# A minibinder against a PIN domain protein

Target, a PIN domain-containing protein from Verrucomicrobiota: MPTIVADTSFLFSLYGSDVNSAAARAWIADSSSPITVTPLNRYELTNAVHFATFRQLITRDEAFATLTAFEADMQAGLLQPAQRDLDAVVEEARTLSNTYTANGGHRSFDILHIGSARTLQAALFLTFDTNQKKLAAAVGLPIGP

Starting design, a 70-residue minibinder: MSDEERREQLEATVAFLKRRAEFARQNGLERRFIEDVLDHHAVESKRLPFTDEQKEKVRRELEEIYEREN

The two are predicted to dock like this:
Amino acid sequence: MPTIVADTSFLFSLYGSDVNSAAARAWIADSSSPITVTPLNRYELTNAVHFATFRQLITRDEAFATLTAFEADMQAGLLQPAQRDLDAVVEEARTLSNTYTANGGHRSFDILHIGSARTLQAALFLTFDTNQKKLAAAVGLPIGP
Amino acid sequence: MSDEERREQLEATVAFLKRRAEFARQNGLERRFIEDVLDHHAVESKRLPFTDEQKEKVRRELEEIYEREN
């Protein structure tokens, strides 16, 4: 099965409610393969959901429900958690940053997700973010949705 | 959000829920598992609340997935 990795913002759209939610949900409904969830995805999504609560964009109960659904989908196999050598991911991200950040303006966590995708030899990287698409294209990483 | 955008998001959400239920069933999780997640999420969400009719549509779709023999 192909390894499919996502930007955390894709996962946020999938479980939340924003302009990209319908597209994220339609994509996974039509996909024959699960999404691989990296440790960086799990941490970043958890933080982003609780930060949305801090900003009063969602309630505590909404945050709990969102994260519960995310964890349940990993238990059910729709999302497959990956165990990965984070040192290797960080080194790949460092190499990418040395090559691309000065010209492309890529922020640290964004590059880490591309680094994760490359170390997992991902067949597809899911993102709605224009700058992430640019970096993925530059390194030959196929982009979806 | 326009009425057409809401309808599209509902349709995408129903399709997503069906896919989640398929994975859960394939991994031996009972229909109740997915229904509990859906009820909790739908009740607590303020951004895209489901009406009773929409919830009933979701329940029918789940029923089709879990009624394999019959």

The site was a mostly helical surface of the target. From binder helix 1, Phe16 lay against the target's Leu14, Tyr15, Arg25 and Ile28, while Arg20 formed a salt bridge with target Asp73. Binder helix 2 ran past the target's Ala72, Ala65 and Ser17.

All structures here were computed, and every verdict on binding came from a prediction rather than a measurement. Each round made substitutions in the running best, which at first was the starting design.

## Along helix 1

Round 1 put tryptophan in place of Ala12, phenylalanine in place of Arg20 and glutamine in place of Phe23, and predicted binding deteriorated sharply. Ala12 had rested on target Ala22, Arg20 had paired with target Asp73, and Phe23 had covered the target's Pro34, Gly77 and Leu78. The variant could not be placed reliably on the target. Crowding, a lost charge pair and reduced nonpolar contact were all plausible causes.

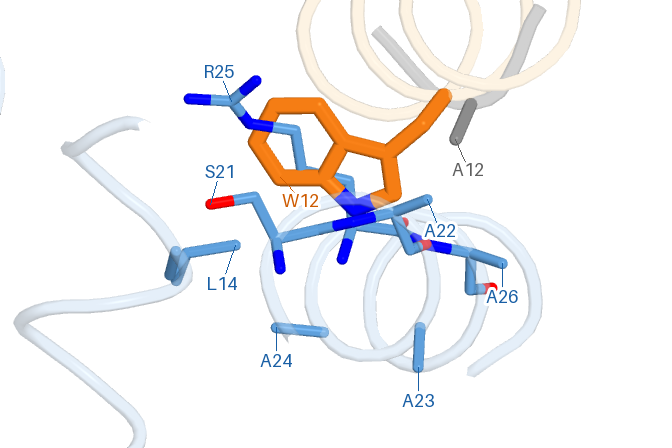
Tryptophan in place of Ala12, laid onto the earlier pose near target Ala22, Arg25 and Ala26, with the old side chain gray, the new one orange and target residues blue. Here and below, any dashes link polar atoms that lie close in one sampled model; the text counts only contacts that most of the models share.

With methionine in place of Phe16, glutamine in place of Arg19 and arginine in place of Lys46, round 2 gave a far inferior binder in the prediction. Phe16 had filled the patch around target Leu14 and Ile28, and Arg19 had hydrogen-bonded to the backbone of target Ser31, whereas Lys46, on helix 2, only grazed target Glu62. No dependable pose emerged, though the helix 1 substitutions had more contact to lose.

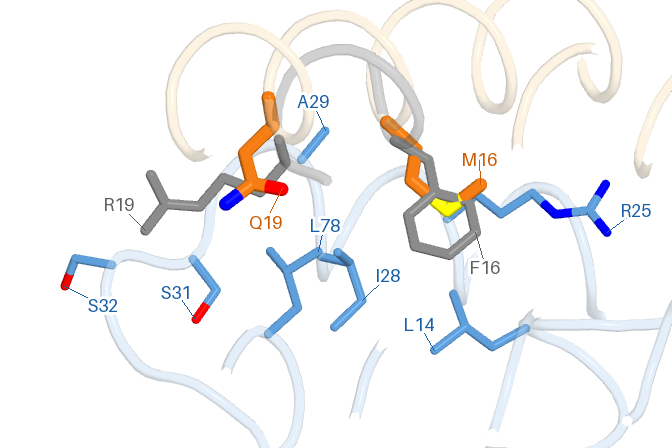
Methionine in place of Phe16 and glutamine in place of Arg19, with target Leu14, Ile28, Ala29 and Ser31.

With glutamate in place of Gln9 in round 3, predicted binding came out stronger than for the running best. Gln9 had skimmed the target's Asp18, Ser21 and Ala22, while Glu9 settled against Ala22. Binder Ala12 gained contact with target Arg25 and Ala26, and binder Arg47 a hydrogen bond to target Ser17, suggesting a closer fit at this end. Glu9 was carried forward.

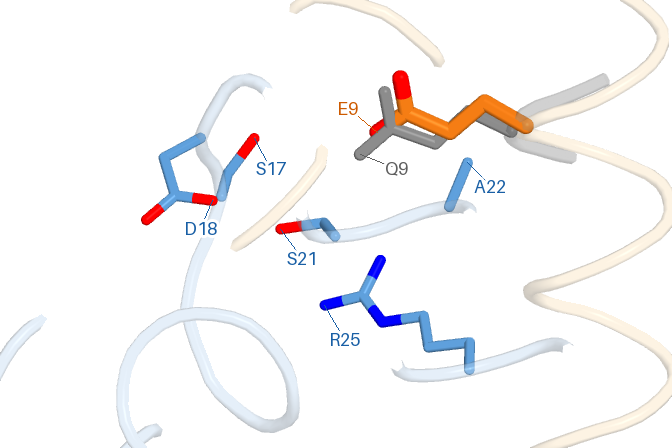
Glutamate in place of Gln9, with target Asp18, Ser21 and Ala22.

When round 4 introduced glutamine in place of Ala12 and threonine in place of both Arg19 and Phe23, modelled binding weakened greatly. Gln12 lost touch with target Arg25, Thr19 lacked the hydrogen bond to target Ser31, and Thr23 no longer reached target Pro34. Threonine was probably too short for either position, although the three effects could not be separated.

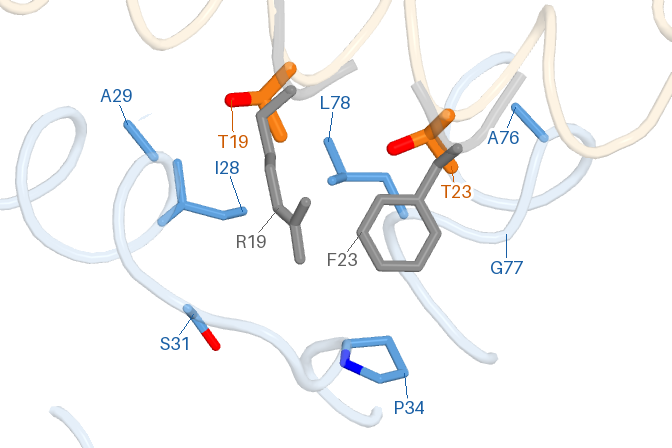
Threonine in place of Phe23 and Arg19, with target Ala29, Ser31, Pro34 and Leu78.

## Helix 2 and the adjoining face of helix 1

With leucine in place of Ile34, asparagine in place of Asp36 and phenylalanine in place of His40, the round 5 binder was predicted to outperform the running best by a wide margin. Position 34 made no lasting target contact before or after. Unlike the aspartate, Asn36 engaged the target, touching Ala72 and hydrogen-bonding to the backbone of Thr68. An amide can donate such a bond, which a carboxylate cannot.

Phe40 gave up histidine's hydrogen bond to the backbone of target Tyr15, but lay against the target's Tyr15 and Arg25 as well as Ala65 and Ala69. A nonpolar ring plausibly suited that surface. No substitution was tested alone, and all three were carried forward.

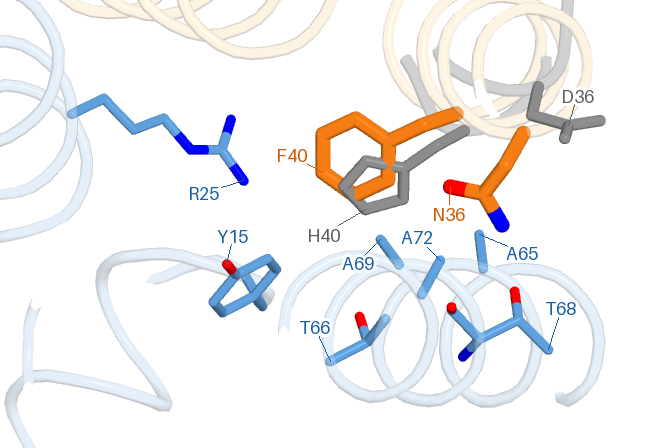
Phenylalanine in place of His40 and asparagine in place of Asp36, with target Tyr15, Arg25, Thr68 and Ala72.

In round 6, the computed effect of glutamate in place of Thr13 was detrimental. Threonine's hydrogen bond to target Arg25 became a salt bridge, but binder Ala12 parted from target Ala26, and binder Asn36 from target Ala72. Accommodating the longer side chain may have cost more than the charge pair returned.

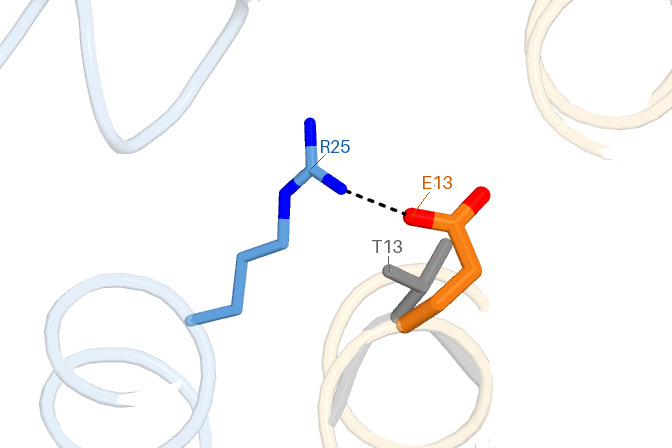
Glutamate in place of Thr13, with target Arg25.

Round 7 put arginine in place of Glu9, phenylalanine in place of Asn36 and methionine in place of Phe40, and predicted binding deteriorated badly. Arg9 left target Ser21 and merely brushed the surface. Phe36 touched target Thr68 but could not hydrogen-bond to it, and Met40 missed the target's Tyr15 and Arg25. Nonpolar bulk apparently did not make up for those specific contacts.

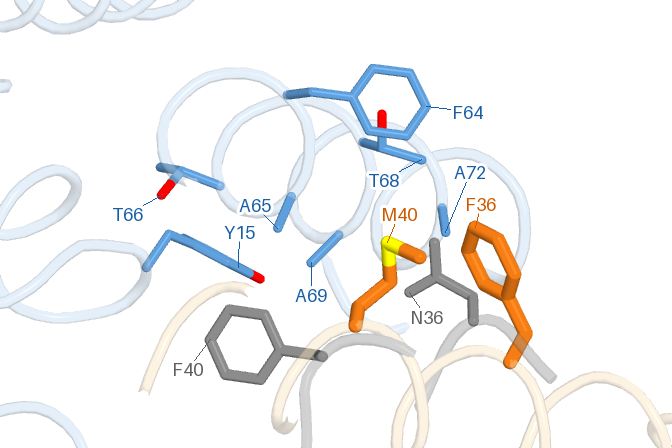
Methionine in place of Phe40 and phenylalanine in place of Asn36, with target Tyr15, Ala65, Thr68 and Ala72.

With arginine in place of Glu9, histidine in place of Phe40 and phenylalanine in place of Tyr66, round 8 yielded a much poorer predicted binder. Arg9 hydrogen-bonded to target Ser17, and position 66, on helix 3, stayed out of the interface. His40 kept only target Ala69 from the phenylalanine's partners, making lost packing a likely contributor.

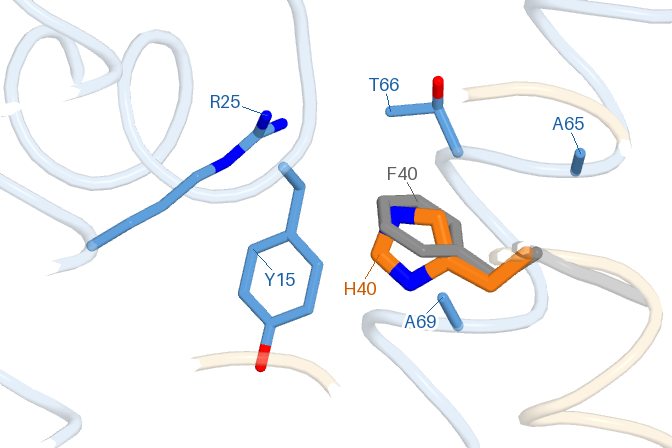
Histidine in place of Phe40, with target Tyr15, Arg25, Ala65 and Ala69.

With leucine in place of Glu9, tyrosine in place of Phe16 and histidine in place of Arg20 in round 9, computed binding came out far weaker. Leu9 spread over the target's Ser21, Ala22 and Arg25. Tyr16 and His20 both hydrogen-bonded to target Asp73, but the salt bridge disappeared, Tyr16 lost target Tyr15, and binder Asn36 disengaged. Neutral hydrogen bonds may have been a poor exchange for the charge pair.

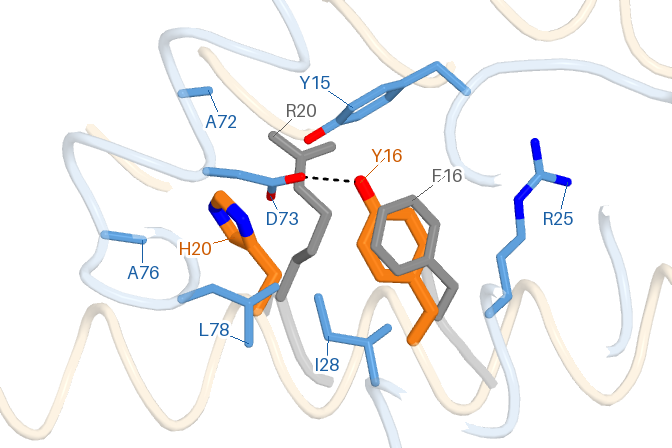
Tyrosine in place of Phe16 and histidine in place of Arg20, with target Tyr15, Ile28, Asp73 and Leu78.

When round 10 introduced glutamine in place of both Glu9 and Asn36, and leucine in place of Phe40, predicted binding weakened severely. Gln9 touched target Ala22 instead of Ser21. Gln36, a carbon longer than asparagine, lost the backbone hydrogen bond to target Thr68. Leu40, like methionine and histidine, failed to pack against target Tyr15 and Arg25, which suggested that this took a broad, nonpolar ring.

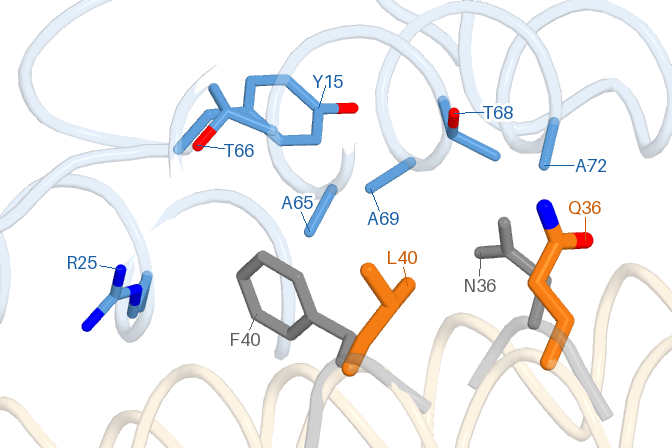
Leucine in place of Phe40 and glutamine in place of Asn36, with target Tyr15, Arg25, Thr68 and Ala69.

## The binder's interface arginines

With tyrosine in place of Arg47, the round 11 binder was predicted to fall far short of the running best. Tyrosine still touched target Ser17 and removed a positive charge from beside target Arg25. However, the hydrogen bond to Ser17 went, as did binder Asn36's hold on target Thr68 and Ala72. Those losses seemingly outweighed any relief from repulsion.

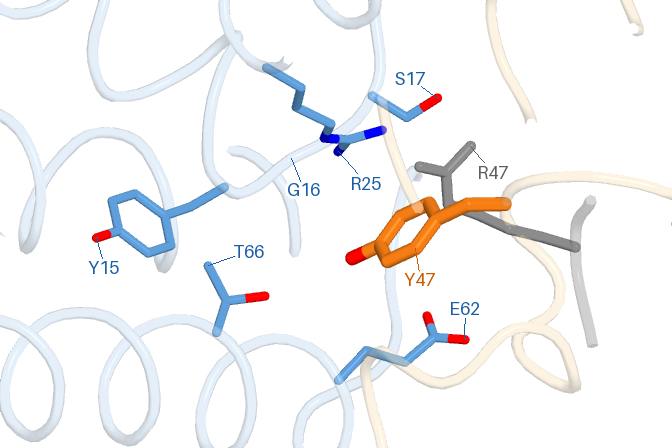
Tyrosine in place of Arg47, with target Ser17, Arg25 and Glu62.

In round 12, the modelled effect of valine in place of Thr13, tyrosine in place of Arg19 and glutamine in place of Arg20 was strongly detrimental. The original residues had engaged the target's Arg25, Ala29 and Asp73, respectively. The variant had no trustworthy pose to inspect, but valine lacks threonine's hydroxyl and glutamine cannot form a salt bridge, so lost polar anchoring was a reasonable guess.

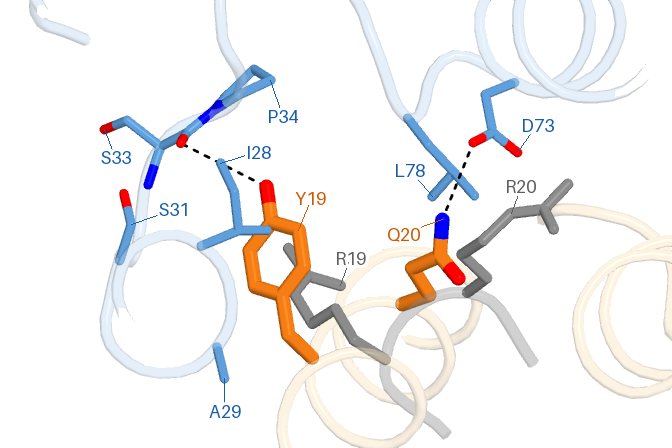
Glutamine in place of Arg20 and tyrosine in place of Arg19, with target Ala29, Ser31 and Asp73.

## Around the binder's loop and outlying positions

Round 13 put tryptophan in place of Phe23, and predicted binding improved. Near the end of helix 1, the larger ring kept contact with the target's Ala76, Gly77 and Leu78 and added a hydrogen bond to the Ala76 backbone. The indole NH, a donor that phenylalanine lacks, probably explained the gain. Trp23 was carried forward.

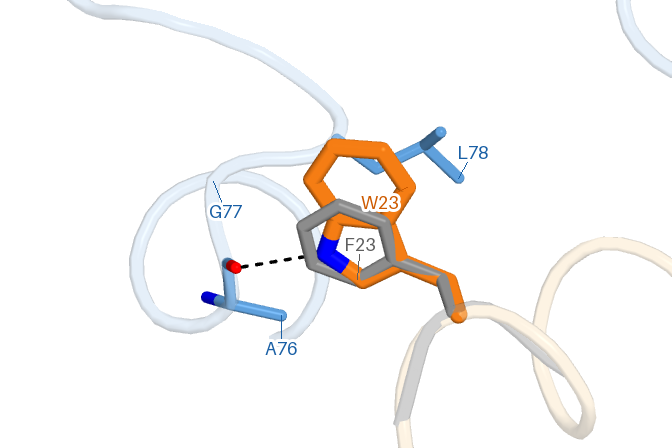
Tryptophan in place of Phe23, with target Ala76, Gly77 and Leu78.

With proline in place of Arg32, round 14 produced an inferior binder in the prediction. Arginine's hydrogen bond to target Gln75 vanished, and binder Phe33 also lost contact with that residue. Proline offers no hydrogen-bond donor and may also have altered the start of helix 2.

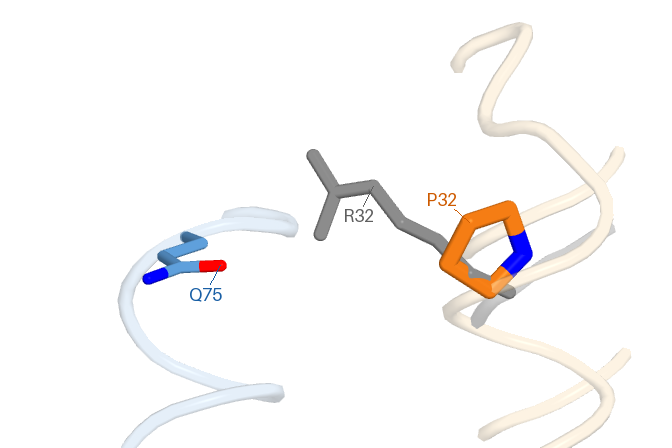
Proline in place of Arg32, with target Gln75.

With isoleucine in place of Glu11 in round 15, computed binding came out about equal to the running best. Neither side chain at this helix 1 position made sustained contact with the target, which fitted the result. The substitution was not kept.

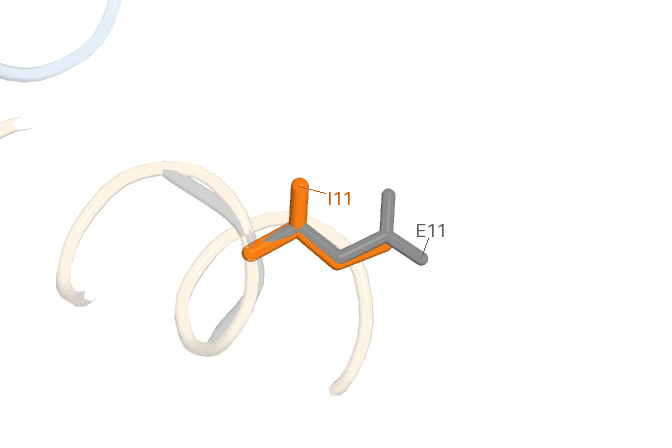
Isoleucine in place of Glu11, with no target residue near enough to draw.

When round 16 introduced glutamate in place of Gln54, predicted binding weakened greatly. This helix 3 position lay outside the interface in both designs. Elsewhere, binder Glu9 lost target Ser21, and binder Arg32 and Phe33 lost target Gln75. The contacts did not explain how the added charge would cause this.

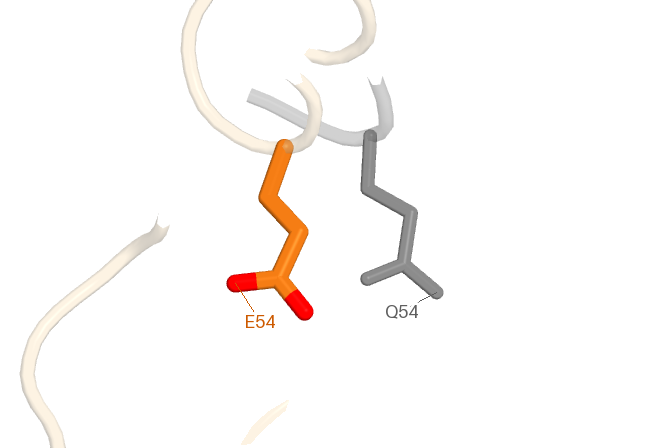
Glutamate in place of Gln54, with no target residue near enough to draw.

With phenylalanine in place of Trp23, tyrosine in place of Phe33 and serine in place of Glu44, the round 17 binder was predicted to underperform the running best badly. Tyr33 gained a hydrogen bond to target Gln75, but Phe23 lost the one to target Ala76, and short, neutral Ser44 gave up a salt bridge with target Arg25. Either loss could have mattered.

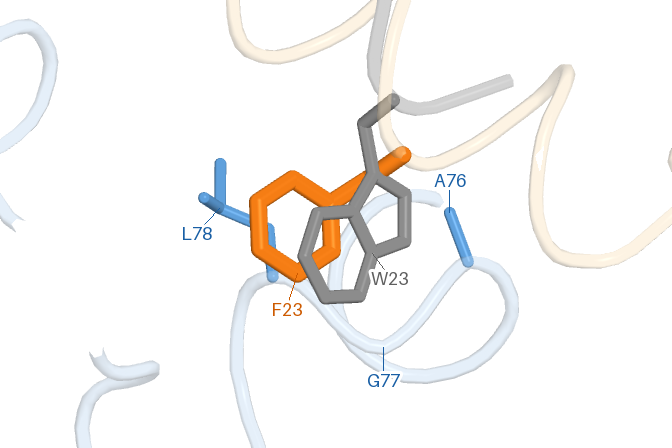
Phenylalanine in place of Trp23, with target Ala76, Gly77 and Leu78.

In round 18, the predicted effect of tyrosine in place of Phe33 alone was neutral. The ring moved from target Gln75 toward Ala72 and hydrogen-bonded to target Asp73, while binder Arg32 lost its bond to target Gln75. Gains and losses perhaps cancelled, which pointed to positions 23 and 44 as the likelier trouble in round 17. Phe33 stayed.

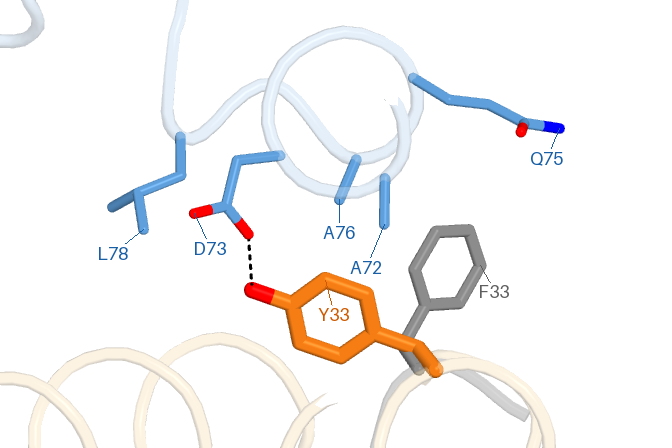
Tyrosine in place of Phe33, with target Ala72, Asp73, Gln75 and Ala76.

Round 19 put lysine in place of Gln26, and modelled binding deteriorated steeply. Neither residue, late in helix 1, held a target contact. Nearby, binder Trp23 lost its packing and hydrogen bond at target Ala76, whose backbone bonded to binder Asn27 instead, and binder Arg32 released target Gln75. A local shift seemed likely, though its cause was unclear.

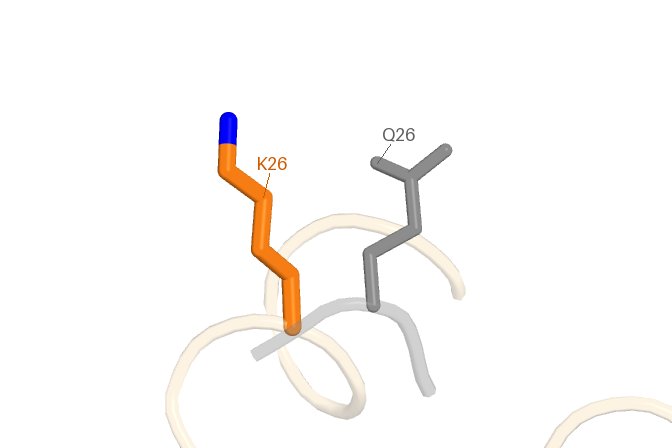
Lysine in place of Gln26, with no target residue near enough to draw.

## The whole interface

The overall best was the round 13 design, which carried Glu9, Trp23, Leu34, Asn36 and Phe40. It was predicted to bind far better than the starting design, and its interface was modelled with confidence.

Final design: MSDEERREELEATVAFLKRRAEWARQNGLERRFLENVLDFHAVESKRLPFTDEQKEKVRRELEEIYEREN

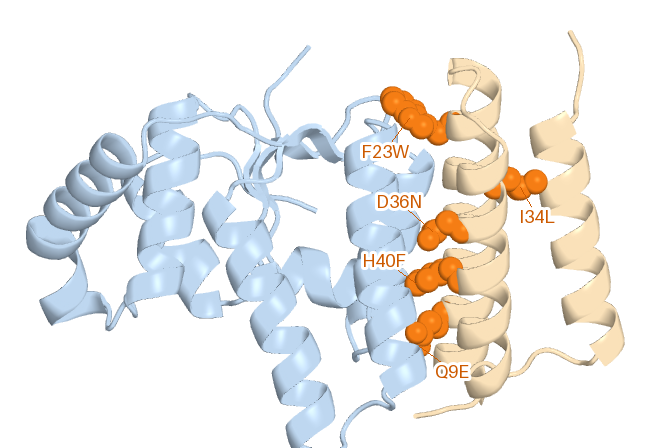
The final complex, with the target pale blue, the binder pale orange and side chains that differ from the start as orange spheres.

On helix 1, the predictions favored phenylalanine at 16 against the target's Leu14, Tyr15, Arg25 and Ile28, and tryptophan at 23 to combine packing with a backbone hydrogen bond at target Ala76. They also favored glutamate at 9, a small residue at 12, threonine at 13, and arginines at 19 and 20 to reach target Ser31 and Asp73. Of these, only positions 9, 13 and 23 were tested singly.

On helix 2, they favored a short amide at 36 for the backbone of target Thr68, and phenylalanine at 40 to span target Tyr15, Arg25, Ala65 and Ala69, although both were only ever varied alongside other positions. The same caution applied to Glu44, which paired with target Arg25. Arginines at 32 and 47 supplied hydrogen bonds to target Gln75 and Ser17, and position 33 accepted phenylalanine or tyrosine.

The predictions argued against shrinking the central aromatic side chains, removing the interface arginines, or gaining a salt bridge at the expense of packing. They also disfavored lysine at 26 and glutamate at 54, even though neither held any contact with the target.